The starting design is a helical minibinder of 67 residues, modelled against a bacterial RNA 2',3'-cyclic phosphodiesterase. It lies against the target mainly through helix 1, the following loop and helix 3. All structures and binding outcomes here are computer predictions, not measurements.

Target sequence: MTRRLFIAIPVPEDISERLLMLEAEVAGASWRLPEHFHLTLRFIGDVDGAFARDIDHELGQIVAAPFEIALAGAGSFGGKEPSALWAGVDAPPDLARLASACERAVQRAGLPAEPRKYKPHVTLAYCNGTRDYDVANFLQDTSEFRTDRFWVDHFCMYSSRATKAGSRYVEEAVYPLVGTRAVP

Starting binder: MKETAEEMIALFRALIEQAADRGYDPNDELVKAMKKALRELEEGKPPPDVEQIYKDLQRALYRGALR

Target residues are always marked as such; all others are the binder's. Helix 1 runs from target K164, paired with E6, toward target F43 and Y126, where D21 nestles. On helix 3, Y62 covers target F43, I44 and G45. The baseline, initially this design, is the best so far, and each candidate is built from it and compared with it.

## Candidate 1

Problem: L15 grazes target R4, and A20 rests against target S83 and Y126. What do L15N and A20K do?

Solution: The candidate is predicted to bind far worse, and no reliable placement emerges. Lysine may be too long for alanine's niche, or asparagine may weaken the helix.

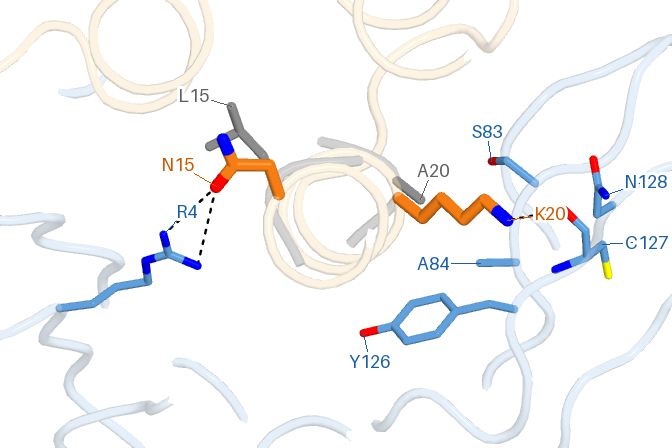
A20K and L15N near target R4, S83 and Y126, with old side chains gray, new ones orange and target residues blue. Here and below, any dashes link polar atoms that lie close in one sampled model; only those that persist from model to model count as bonds in the text.

## Candidate 2

Problem: E6 forms a salt bridge with target K164, P26 sits against target G78 and E81, and L66 touches target D46. How do E6R, P26G and L66Y fare?

Solution: The predicted effect is negative. R6 puts positive charge beside target K164, G26 only skims target E81, and Y66 finds no lasting partner. Repulsion and lost packing probably outweigh a new hydrogen bond from Y24 to target S83.

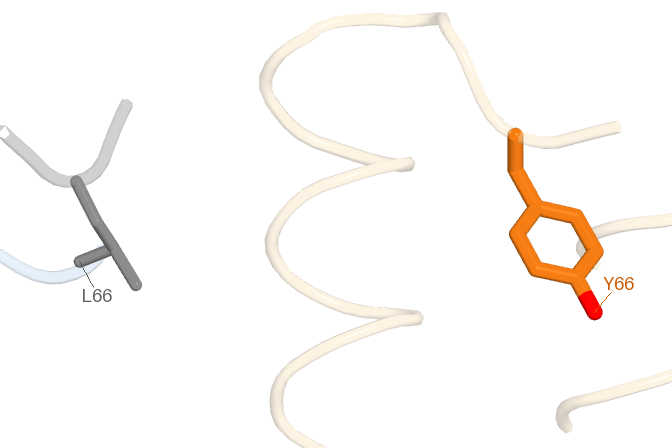
L66Y, with the old binder overlaid on the new pose and no target residue close enough to draw.

## Candidate 3

Problem: G23 brushes target F77 and R116, while Q58 hydrogen-bonds to target D46. What follows from G23A and Q58D?

Solution: This pair is predicted to bind better and enters the baseline. A23 rests on target F77, and D58 forms a salt bridge with target R4. Either gain may offset placing D58 near the like-charged target D46.

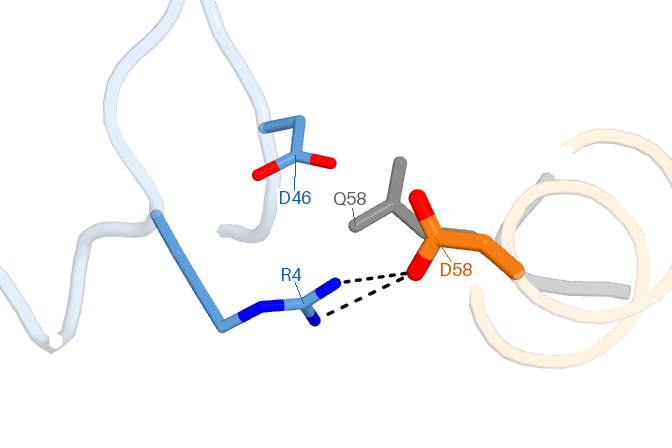
Q58D with target R4 and D46.

## Candidate 4

Problem: A20 contacts target S83 and Y126, and Y54 hydrogen-bonds to target R4. What about A20G and Y54T?

Solution: A much weaker binder is expected. Both residues lose those contacts, and the binder shifts, with E3 replacing E6 at target K164. Alanine's methyl group may help seat the helix, though the lost tyrosine could also matter.

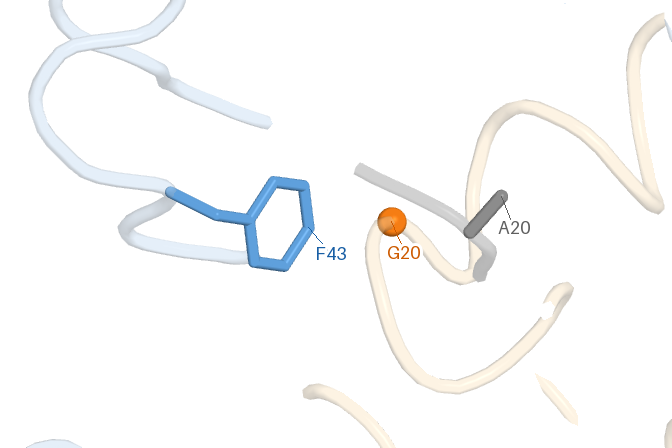
A20G near target F43, with the old binder overlaid on the new pose.

## Candidate 5

Problem: E17 lies against target Y126, while L66 now has no regular partner. How do E17R and L66I compare with the baseline?

Solution: They are predicted to be very harmful, leaving the binder's position uncertain. Charge reversal at the interface seems a likelier cause than exchanging similar side chains in the tail.

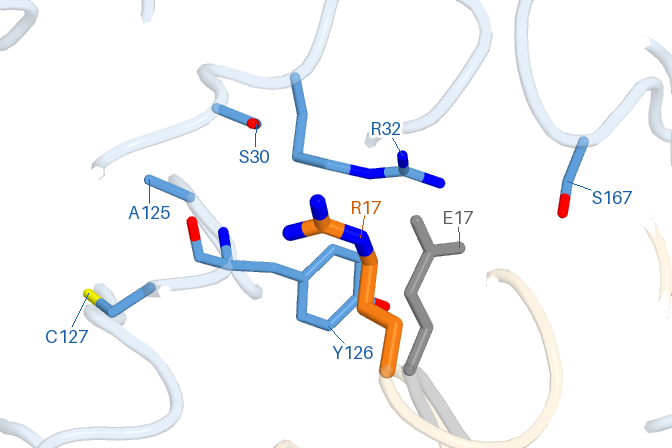
E17R near target R32 and Y126, with the variant overlaid on the earlier pose.

## Candidate 6

Problem: D21 touches target F43 and hydrogen-bonds to target H121, T123 and Y126; L66 and R67 make no lasting contacts. What do D21E, L66E and R67N bring?

Solution: The predicted effect is strongly negative, with no trustworthy pose. Glutamate keeps the charge but adds a carbon, plausibly overshooting a closely spaced hydrogen-bond network. The tail changes cannot be ruled out.

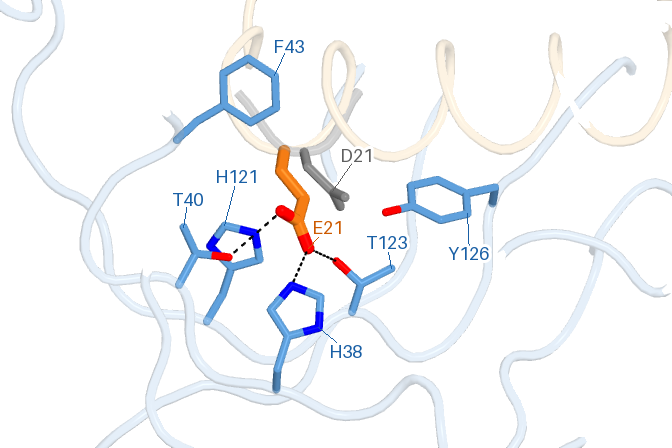
D21E among target F43, H121, T123 and Y126.

## Candidate 7

Problem: A14 only just reaches target A162 and S167, and N27 grazes target E81. What happens with A14Q and N27K?

Solution: The candidate is expected to be a stronger binder and becomes the baseline. Q14 hydrogen-bonds to target S160 and S167 and leans on target A162. K27 has no stable partner, so the amide bridging two hydroxyls is the likelier contributor. Y54 loses its bond to target R4, suggesting that bond is dispensable.

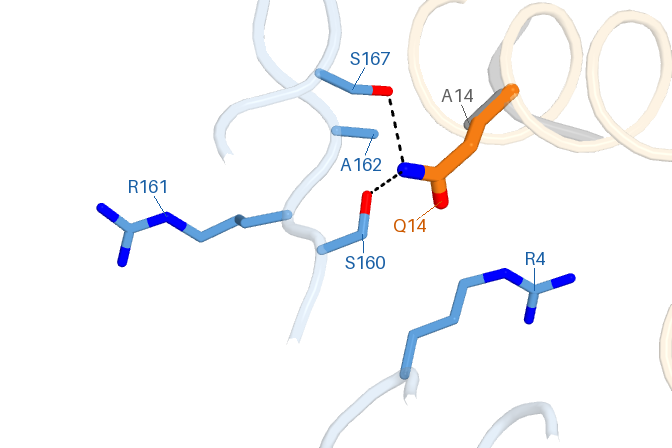
A14Q beside target S160, A162 and S167.

## Candidate 8

Problem: L11 skims target A162. R22 lies on target F43, pairs with target E114 and makes a backbone hydrogen bond to target R116. What do L11E and R22M do?

Solution: They are predicted to be harmless but no improvement, so the baseline stays. E11 remains peripheral, and M22 keeps only the contact with target F43. The binder shifts and trades hydrogen bonds, perhaps balancing its losses.

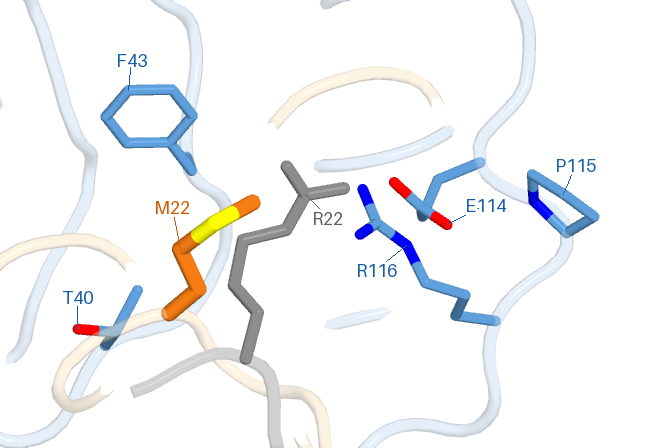
R22M near target F43, E114 and R116.

## Candidate 9

Problem: Y24 rests on target R116, and P26 on target G78 and E81. How do Y24D and P26K fare?

Solution: The candidate is predicted to bind much worse. D24 still touches target R116, but K26 loses contact, the binder moves, and a salt bridge between K35 and target E81 breaks. Neither new charge forms a salt bridge, suggesting this loop depends more on shape.

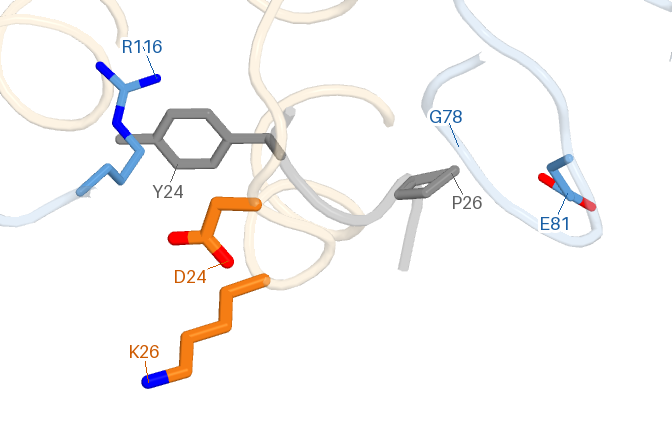
Y24D and P26K with target G78, E81 and R116.

## Candidate 10

Problem: E6 pairs with target K164, while Q18 hydrogen-bonds to target R4 and touches target F43. What comes of E6D and Q18A?

Solution: The predicted effect is neutral, and neither is kept. D6 preserves the salt bridge. A18 loses contact, but Q14 and Y54 pick up hydrogen bonds to target R4, which may compensate.

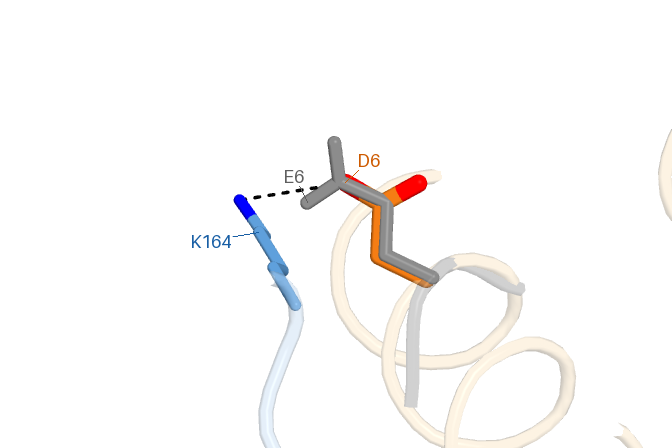
E6D with target K164.

## Candidate 11

Problem: Q18 contacts target R4 and F43, R22 contacts target F43, E114 and R116, and L66 has no consistent partner. What about Q18E, R22M and L66S?

Solution: The combination is predicted to be helpful, and all three join the baseline. E18 forms a salt bridge with target R4, M22 lies against target F43 and R116, and S66 stays free. Since R22M brings no net gain in candidate 8, the new charge pair is a plausible cause, though not an isolated one.

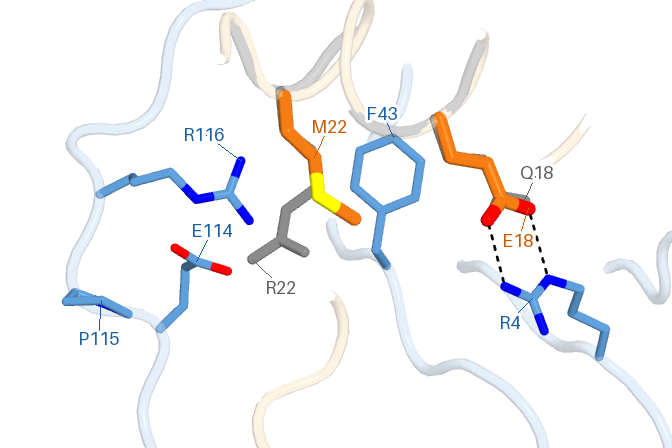
R22M and Q18E with target R4, F43, E114 and R116.

## Candidate 12

Problem: Q14 hydrogen-bonds to target S160 and S167, and R67 now rests on target F51. What do Q14S and R67W do?

Solution: A weaker binder is expected. S14 makes only glancing contact, W67 leaves target F51, and the pose shifts. Serine is probably too short to replace glutamine's bonds.

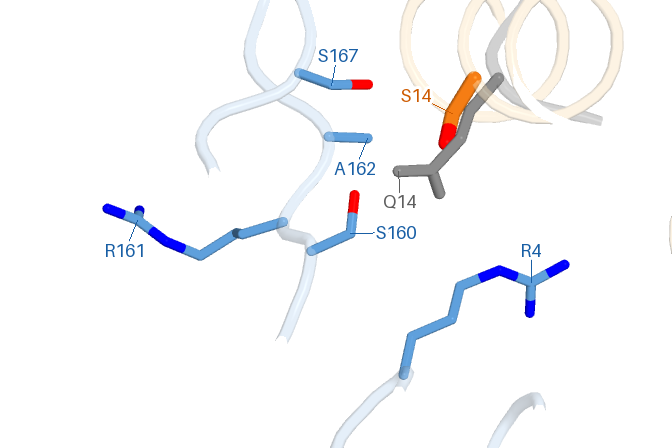
Q14S near target S160, A162 and S167.

## Candidate 13

Problem: L15 brushes target R4, E18 forms a salt bridge with it, and R67 touches target F51. How do L15T, E18F and R67M fare?

Solution: The candidate is predicted to bind worse. T15 hydrogen-bonds to target R4, F18 nestles against target R4, F6, F43 and S160, and M67 loses contact. The added packing apparently cannot repay the lost salt bridge and tail contact.

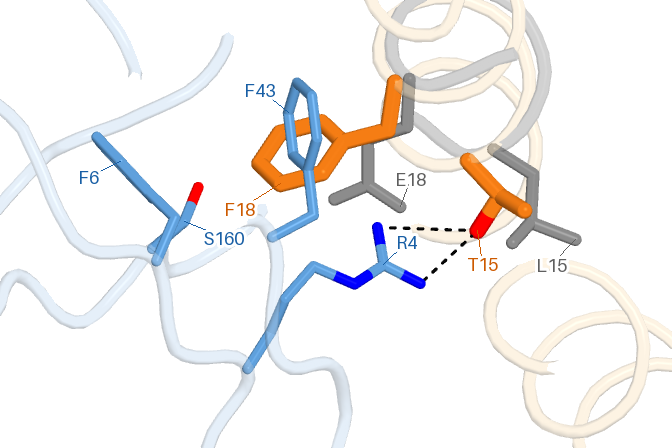
E18F and L15T among target R4, F6, F43 and S160.

## Candidate 14

Problem: Q14 bonds to target S160 and S167, D58 pairs with target R4, and R63 grazes target P112. What follows from Q14E, D58Q and R63G?

Solution: The predicted effect is sharply negative. E14 abandons the serines for target R4, Q58 hydrogen-bonds to target D46, G63 makes little contact, and the binder shifts. The new salt bridge seems a poor substitute for the two anchors lost.

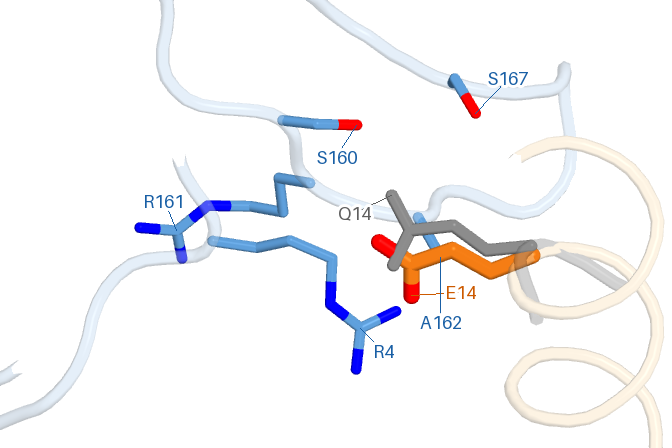
Q14E with target R4, S160, A162 and S167.

## Candidate 15

Problem: E17 lies on target Y126, and P26 on target G78 and E81. What do E17R and P26Y do?

Solution: They are predicted to be very harmful. R17 still touches target Y126 but approaches the positive target R32, while Y26 loses contact. Repulsion would also fit candidate 5, and lost proline packing would fit candidates 2 and 9.

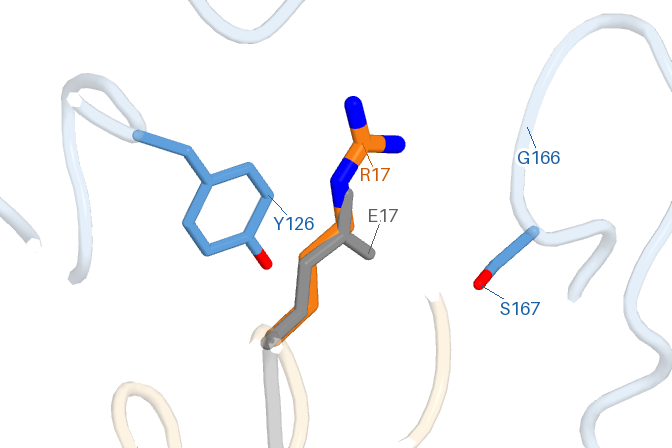
E17R near target Y126, G166 and S167.

## The resulting design

Candidate 11 is the best overall, carrying A14Q, Q18E, R22M, G23A, N27K, Q58D and L66S. It is predicted to bind far better than the start, with a confidently modelled interface.

Final binder: MKETAEEMIALFRQLIEEAADMAYDPKDELVKAMKKALRELEEGKPPPDVEQIYKDLDRALYRGASR

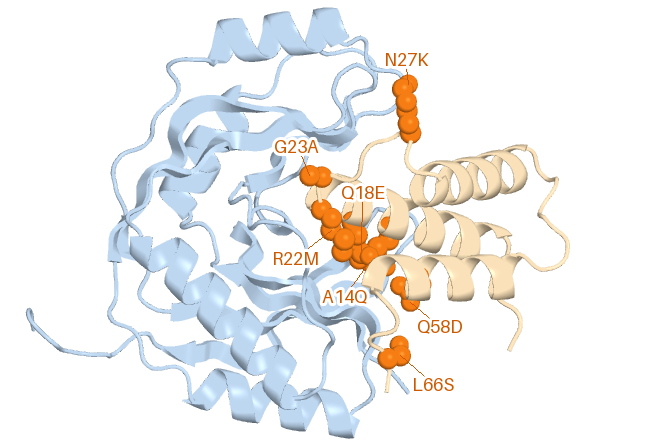
The final complex, with the target pale blue, the binder pale orange and side chains that differ from the start as orange spheres.

## What this target wants

Because changes come in groups, individual preferences are inferences. The predictions favor acidic side chains at 18 and 58 for target R4, and either aspartate or glutamate at 6 for target K164. They favor glutamine at 14, spanning target S160 and S167, and the short aspartate at 21, bonded to target T123 and Y126, with glutamate kept at 17.

Around these polar anchors, they favor close packing: alanines at 20 and 23, methionine or arginine at 22 and tyrosine at 62 by target F43, and Y24 and P26 in the loop. They disfavor arginine at 6 or 17, lysine or glycine at 20, a longer acid at 21, serine or glutamate at 14, phenylalanine at 18, and replacing the proline at 26.